# Changing a nanobody against a putative quinol monooxygenase

The target is a putative quinol monooxygenase from Microbacteriaceae.

Target sequence: MTYLLINKLTTQPGKRDEVTQILLTSGAAFDDQEACLMSLVSHDTNEDDVVWVQDVWTDRAAHERAMADPRMQEYVRAAIPLLAGMPEQHEIVVAGGKIPFDLG

Starting nanobody, numbered sequentially rather than by an antibody scheme: DVQLVESGGGVVQPGGSLRLSCVASGYISDINEMGWYRQAPGKEREKVAHIVNRDYTSYADSAKGRFTISRDESKNTVYLQMNSLRPEDTAAYYCRADDFLKWEHYWGQGTLVTVSS

Computed backbone of the complex, before any changes:
Amino acid sequence: MTYLLINKLTTQPGKRDEVTQILLTSGAAFDDQEACLMSLVSHDTNEDDVVWVQDVWTDRAAHERAMADPRMQEYVRAAIPLLAGMPEQHEIVVAGGKIPFDLG
Amino acid sequence: DVQLVESGGGVVQPGGSLRLSCVASGYISDINEMGWYRQAPGKEREKVAHIVNRDYTSYADSAKGRFTISRDESKNTVYLQMNSLRPEDTAAYYCRADDFLKWEHYWGQGTLVTVSS
């Protein structure tokens, strides 16, 4: 099943750009990850301290393996002190649409 | 594995103060957020305050100005200083710890706070 993970990250005041750079750098470090079909880092238009991250994975196990990678864990540990709390995460299954990838 | 033990609850008159403590033990090196929740009879459990590491604090509106959350230098203990207590603060108070990396959450068994005249 193709999974979309939607994460809402609330940063500490003034830390959004630093968190954004960490997220973009970690995405580039995993460019060779075939199981990550799309990754978007977005700024909320109304809330200055909110970053949205949308990742599409071929399966949940692939995401779990990526999160267990020590390289990814270093990026996560760097971001945590800049956050205002635990991110909100929504895991959903892609049913279809106009998309830049095949659902398999 | 992480265990949380709360203490410091009790009975106090309106306007009084209490200091809650929560001691974390086990594998705590990745516990990045600790906080306090409460549940009054017949109500849903609600967040009261949390602290990220030792630096960033956040409070529910009902707690602002009256409660202070802090975490000791070793990071294994979190405190809630509760001042100017009201009957509406009567609840079971629960410690929560979050591991952002593993996406794991831990709860204590709670400590009872009763504010009555």

All structures here, and all verdicts on whether a change helps or harms binding, are computed rather than measured.

## Tyr56Arg

The nanobody's Tyr56, in CDR2, rests against the target's Gln12, Pro13 and Ala84. With arginine there, the mutant underperforms the starting design in silico by a wide margin. No reliable complex is predicted. A flexible, charged chain is probably a poor substitute for a flat ring on this uncharged patch.

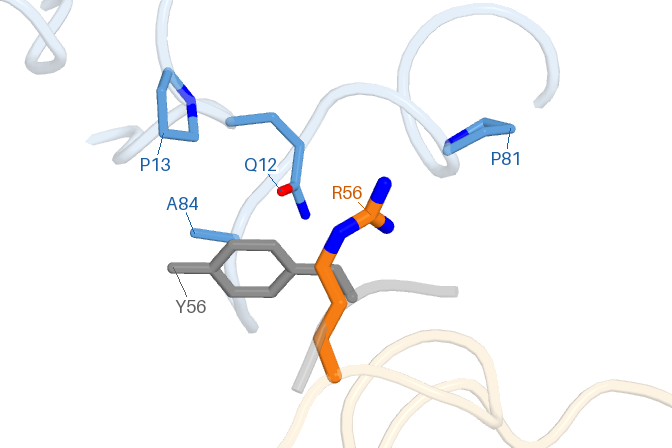
Tyr56Arg near target Gln12, Pro13, Pro81 and Ala84, with the old side chain gray, the new one orange and target residues blue. Only one of the repeated predictions is pictured each time, with dashes for its possible hydrogen bonds; only those that persist from model to model count as bonds in the text.

## Leu101Val

Leu101, in CDR3, touches Gln73 and Val76 on a target helix. The valine mutant is superior by the score and becomes the working design. Valine keeps the Gln73 contact but gives up Val76, so added contact does not explain the gain. A compact side chain may simply fit more easily beside the helix.

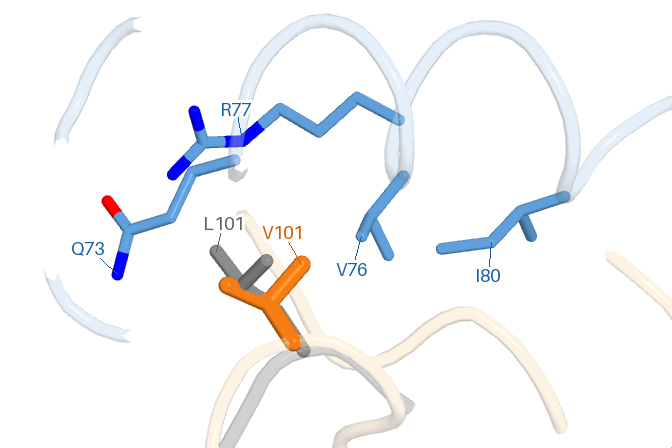
Leu101Val beside target Gln73, Val76, Arg77 and Ile80.

## Tyr56Ser and Phe100Tyr

Tyr56 now contacts the target's Gln12 and Ala84, while Phe100 in CDR3 lies against its Ile80, Leu83, Met86 and Pro87. Substituting serine and tyrosine, respectively, is expected to give a much weaker binder than the working design. The binding mode becomes uncertain. Losing the ring at 56, pushing a hydroxyl into a nonpolar patch at 100, or both could be responsible.

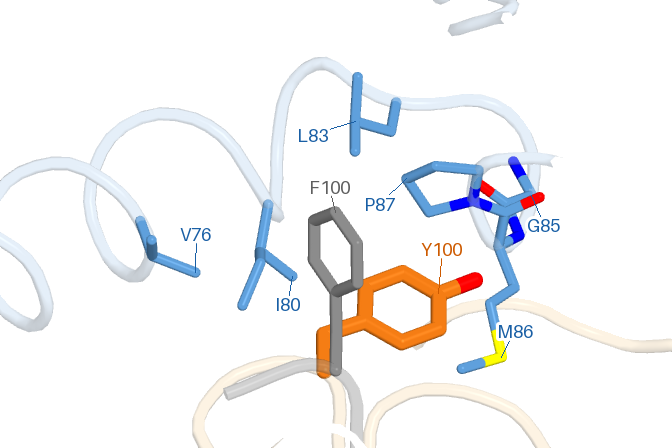
Phe100Tyr among target Val76, Ile80, Leu83, Gly85, Met86 and Pro87.

## Asn53Ser and Trp103Arg

Asn53 in CDR2 grazes the target's Ile80 and Pro81, and Trp103 in CDR3 covers its Met86, Pro87 and Gln89. The double mutant is far inferior by the score.

Ser53 touches target Pro81, and Tyr56 picks up Pro13. Arg103 hydrogen-bonds to the target's Pro87 backbone and retains Gln89, but leaves Met86. The nanobody's Glu33 and His105 also lose Met86, and Val101 loses Gln73. Uncovering the methionine may be costly, although the two changes cannot be separated.

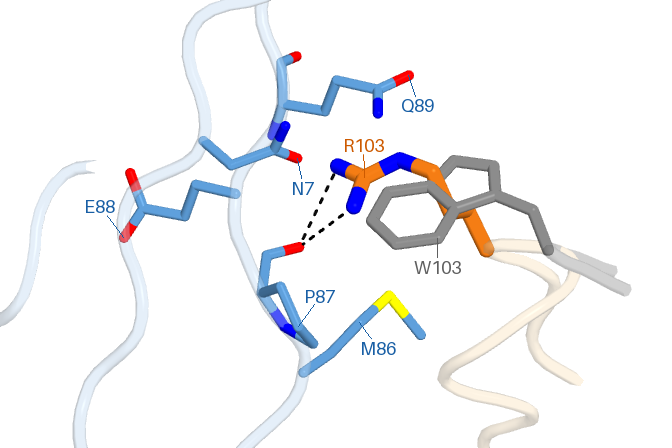
Trp103Arg near target Asn7, Met86, Pro87, Glu88 and Gln89.

## Asn53Leu

Here Asn53, with its faint contact to target Ile80 and Pro81, changes alone to leucine. In silico, the mutant underperforms badly, and it yields no dependable complex. So light a contact hardly explains this. Asparagine may instead help shape CDR2.

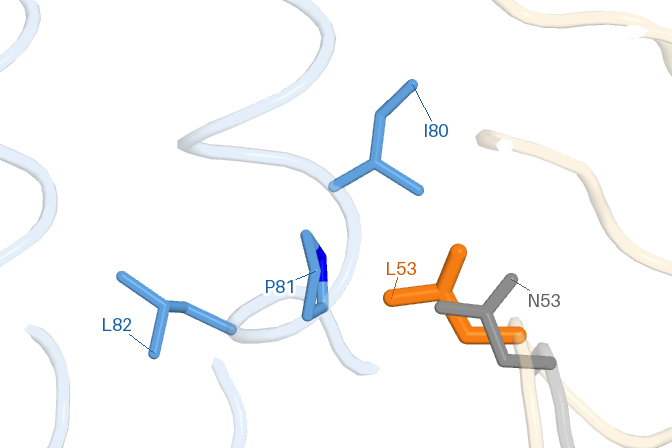
Asn53Leu, laid onto the earlier design's pose, near target Ile80, Pro81 and Leu82.

## Tyr56Leu and Trp103Thr

These changes remove two aromatic side chains, Tyr56 from the target's Gln12 and Ala84, and Trp103 from its Met86, Pro87 and Gln89. A far weaker binder is expected, and its placement on the target is unresolved. The smaller residues probably cannot cover the same surface, though neither can be blamed individually.

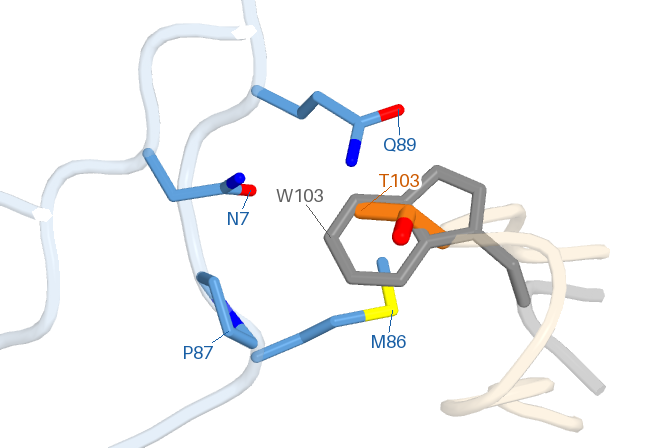
Trp103Thr near target Asn7, Met86, Pro87 and Gln89.

## Tyr27Pro

Tyr27, in CDR1, makes no lasting contact with the target. Putting proline in its place gives a mutant that is inferior by the score. Proline makes no lasting contact either, so the cause may be indirect, such as a restricted backbone in the loop that carries Asp30 and Asn32 to the interface.

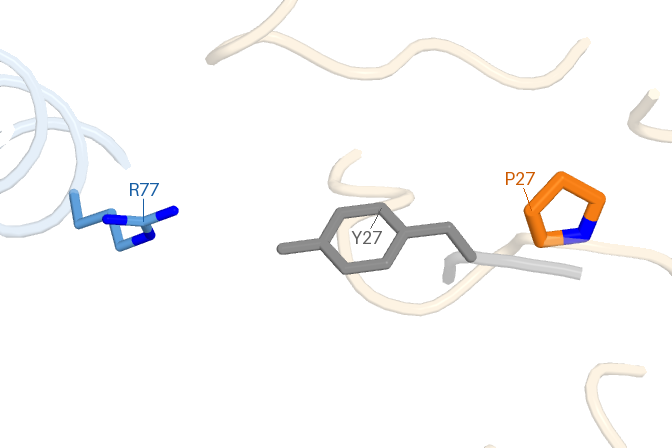
Tyr27Pro with target Arg77.

## Glu33Phe

Glu33, in CDR1, hydrogen-bonds to the backbone of the target's Met86. The phenylalanine mutant performs about equally in silico, and the working design keeps glutamate. The ring lies against target Ile80, Leu83, Gly85 and Met86, while the nanobody's Val52 gains contact with Ala84. This nonpolar packing seems to roughly repay the lost hydrogen bond.

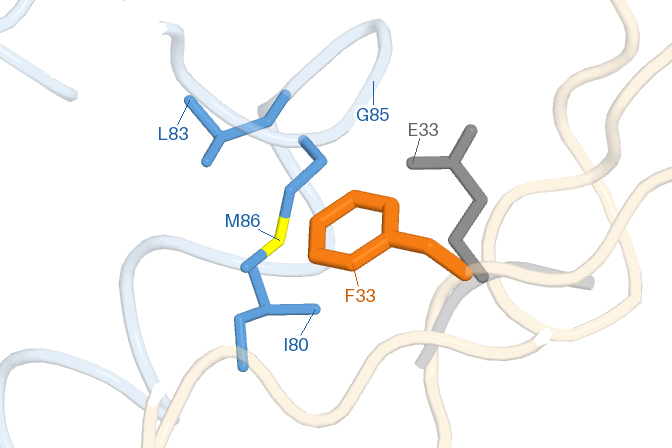
Glu33Phe against target Ile80, Leu83, Gly85 and Met86.

## Asn53Pro

Proline now replaces Asn53 at its glancing contact with target Ile80 and Pro81. The mutant is expected to be a much weaker binder, and no trustworthy complex emerges. Proline removes a backbone NH and restricts the chain, which fits the idea that this position matters for loop shape.

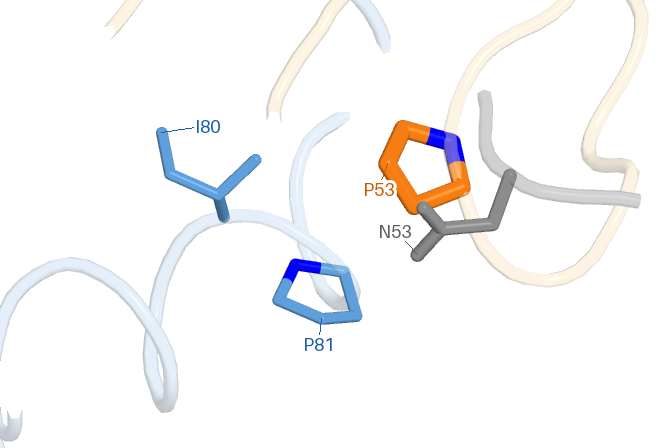
Asn53Pro near target Ile80 and Pro81.

## Glu33Phe and Ser58Glu

Phenylalanine again replaces Glu33 and its hydrogen bond to target Met86. Glutamate also replaces Ser58, a CDR2 residue with no stable target contact. Together they outperform the working design in silico, and both are carried forward.

Phe33 again meets target Ile80, Leu83, Gly85 and Met86, while Glu58 only brushes Ala84. The nanobody's Val52 gains Ala84, Tyr56 gains Pro13, and His105 loosens from Met86. Since Glu33Phe alone is neutral, Glu58 appears to tip the balance, at least alongside Phe33. Its own slight contact does not explain why.

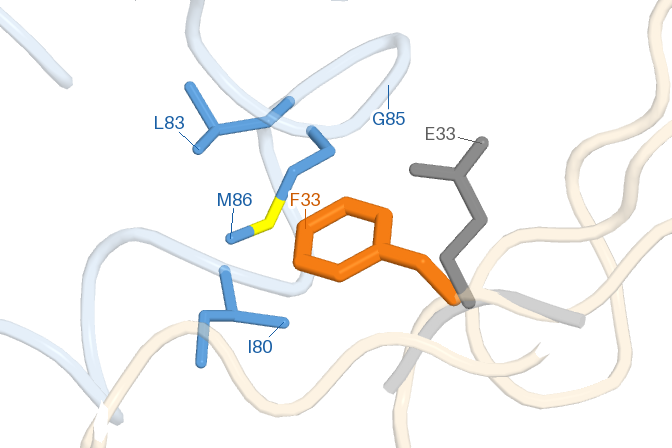
Glu33Phe, in the double mutant, against target Ile80, Leu83, Gly85 and Met86.

## Val52Gly

Val52, in CDR2, sits on the target's Ala84. By the score, the glycine mutant is greatly inferior to the new working design, and it lacks a convincing bound position. Deleting the side chain probably leaves a gap over the alanine and makes CDR2 more flexible.

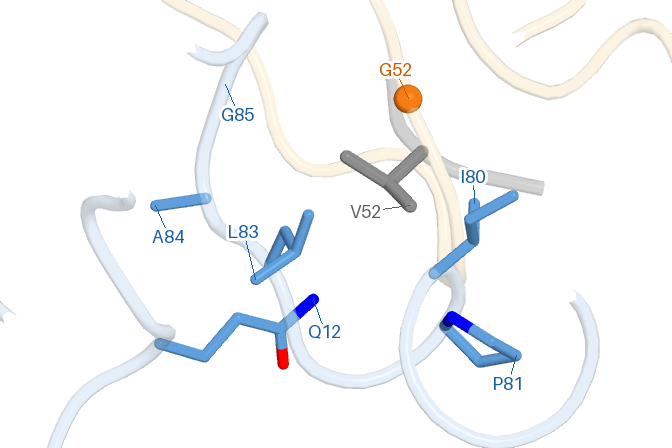
Val52Gly near target Gln12, Ile80, Pro81, Leu83, Ala84 and Gly85.

## Val52Ala and Val101Leu

Val52, on target Ala84, shrinks to alanine. Val101, now touching target Gln73 and Arg77, reverts to leucine. The result is expected to be a weaker binder.

Ala52 keeps its contact and Leu101 adds target Val76. However, the nanobody's Asp30 loses its salt bridge to Arg77, and Phe33 loses Ile80. Either change might shift how CDR1 meets the helix.

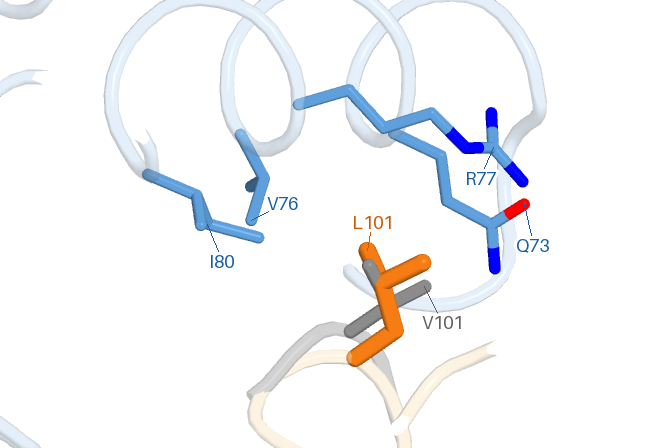
Val101Leu beside target Gln73, Val76, Arg77 and Ile80.

## Asn32Ser

Asn32, in CDR1, leans on the target's Ile80. With serine, the mutant is comparable by the score, and the working design retains asparagine. Serine reaches the same isoleucine, suggesting that this contact does not need the amide.

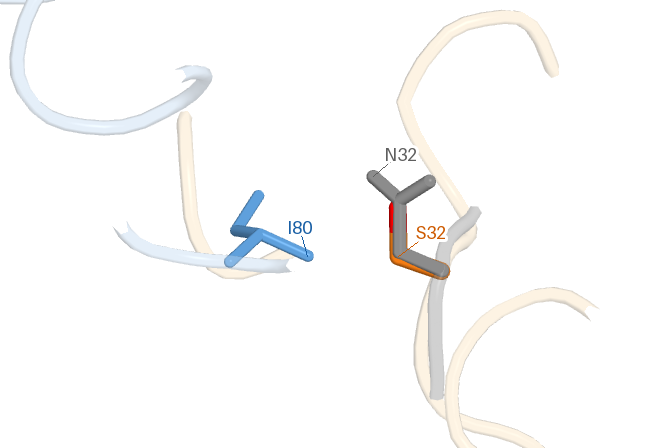
Asn32Ser beside target Ile80.

## Phe33Tyr

This change adds a hydroxyl to the ring that contacts target Ile80, Leu83, Gly85 and Met86. The mutant underperforms in silico. Tyr33 keeps only Gly85 and Met86, and the nanobody's Val52 loses Ala84. The site accepts polar glutamate, so the likely trouble is fitting a hydroxyl at the tip of a rigid ring.

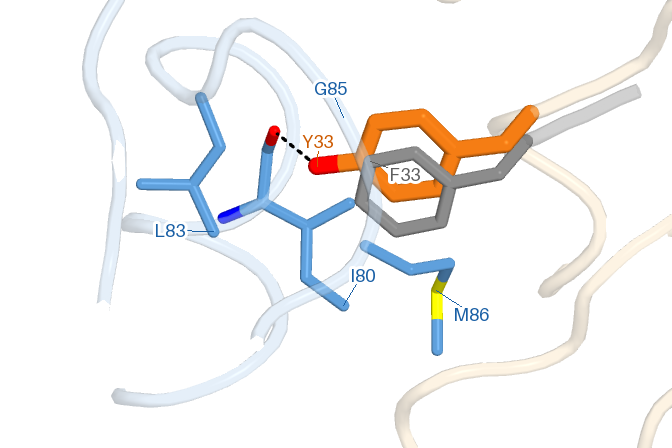
Phe33Tyr near target Ile80, Leu83, Gly85 and Met86.

## Asp99Ile and His105Met

Asp99 and His105, both in CDR3, make only marginal contact with the target's Met86. Exchanging them for isoleucine and methionine proves inferior by the score. Met105 settles against target Met86 and Val101 gains Val76, while Ile99 has no persistent contact. These contacts do not account for the decline, and the original polar residues may support the loop.

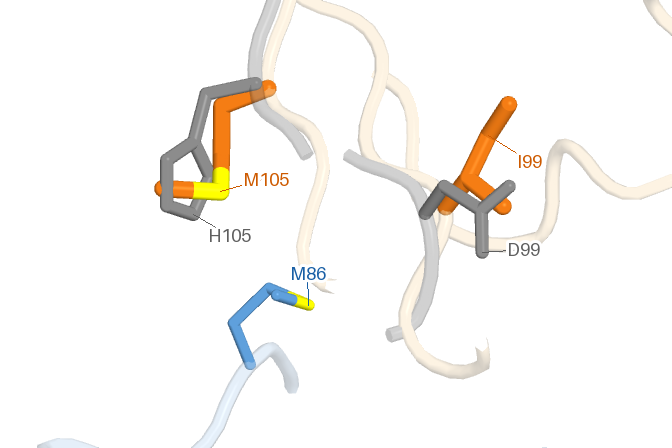
Asp99Ile and His105Met near target Met86.

## Phe33Pro and Val101Ile

Proline replaces Phe33, which spans target Ile80, Leu83, Gly85 and Met86, and isoleucine replaces Val101 beside target Gln73 and Arg77. This mutant is expected to bind more weakly.

Ile101 adds target Val76, but Pro33 reaches only Met86, and Val52 loses Ala84. Lost packing at 33 is a plausible cause, though extra bulk at 101 may contribute.

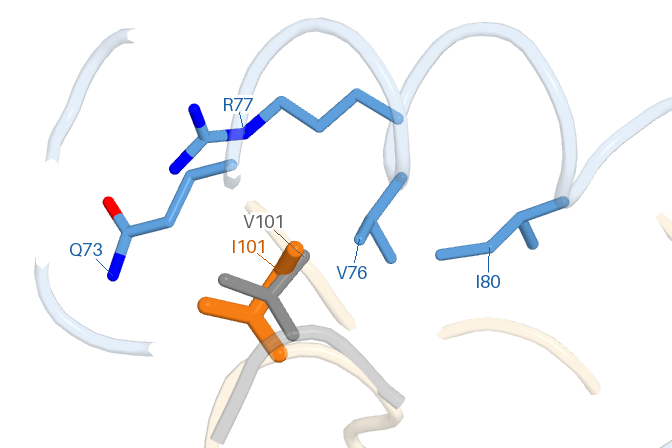
Val101Ile beside target Gln73, Val76, Arg77 and Ile80.

## Phe100Leu

Phe100 now contacts the target's Val76, Ile80, Leu83, Met86 and Pro87. The leucine mutant outperforms the working design in silico and replaces it. Leu100 keeps all those contacts except Leu83, and the nanobody's His50 gains target Gly85. A smaller hydrophobic residue may fit better on a patch shared with Phe33.

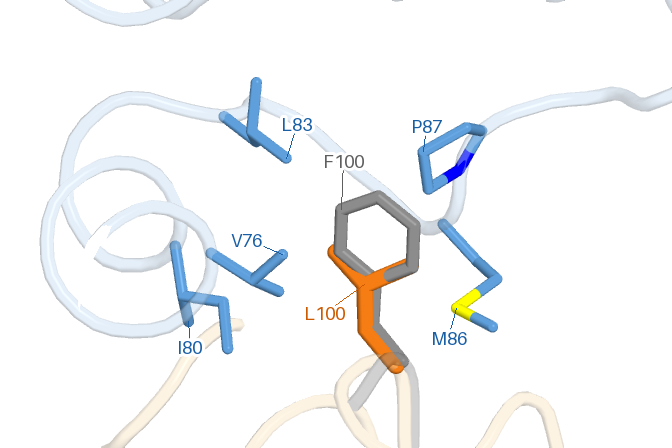
Phe100Leu among target Val76, Ile80, Leu83, Met86 and Pro87.

## The resulting design

The best design combines Glu33Phe, Ser58Glu, Phe100Leu and Leu101Val. It is expected to be a much stronger binder than the starting nanobody, and its interface is predicted with confidence.

Final sequence: DVQLVESGGGVVQPGGSLRLSCVASGYISDINFMGWYRQAPGKEREKVAHIVNRDYTEYADSAKGRFTISRDESKNTVYLQMNSLRPEDTAAYYCRADDLVKWEHYWGQGTLVTVSS

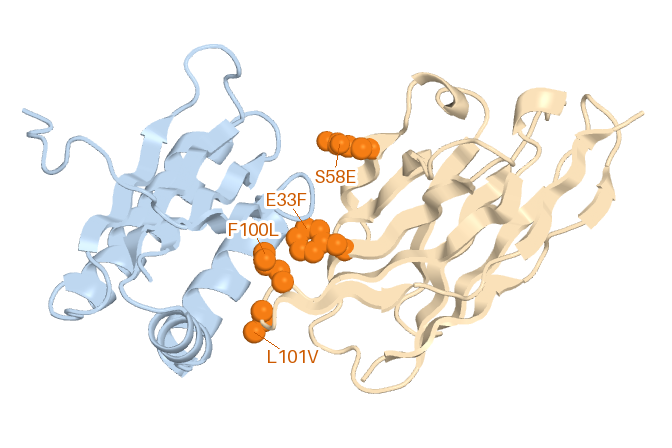
The final complex, with the target pale blue, the nanobody pale orange and side chains that differ from the start as orange spheres.

## What the target wants from a binder

The predictions favor well-fitted nonpolar side chains over the target's Val76, Ile80 and the loop from Leu83 to Pro87. On the nanobody, that means leucine at 100, phenylalanine at 33 paired with Glu58, and valine at 52 over target Ala84. Compact valine at 101 suits target Gln73 and Arg77.

Aromatic residues flank this center, Tyr56 on target Gln12, Pro13 and Ala84, and Trp103 on target Met86, Pro87 and Gln89. Every mutant lacking either fares much worse, although Trp103 is only changed in pairs. The nanobody's Asp30 forms a salt bridge with Arg77, His50 hydrogen-bonds to the Ala84 backbone, and Asp98 touches Met86, but none is tested by substitution. Position 32 accepts asparagine or serine.

The predictions argue against replacing the nanobody's Asn53, and against proline at 27, glycine at 52 or tyrosine at 33. They also discourage adding bulk merely to gain contacts, since the smaller side chain is preferred at both 100 and 101.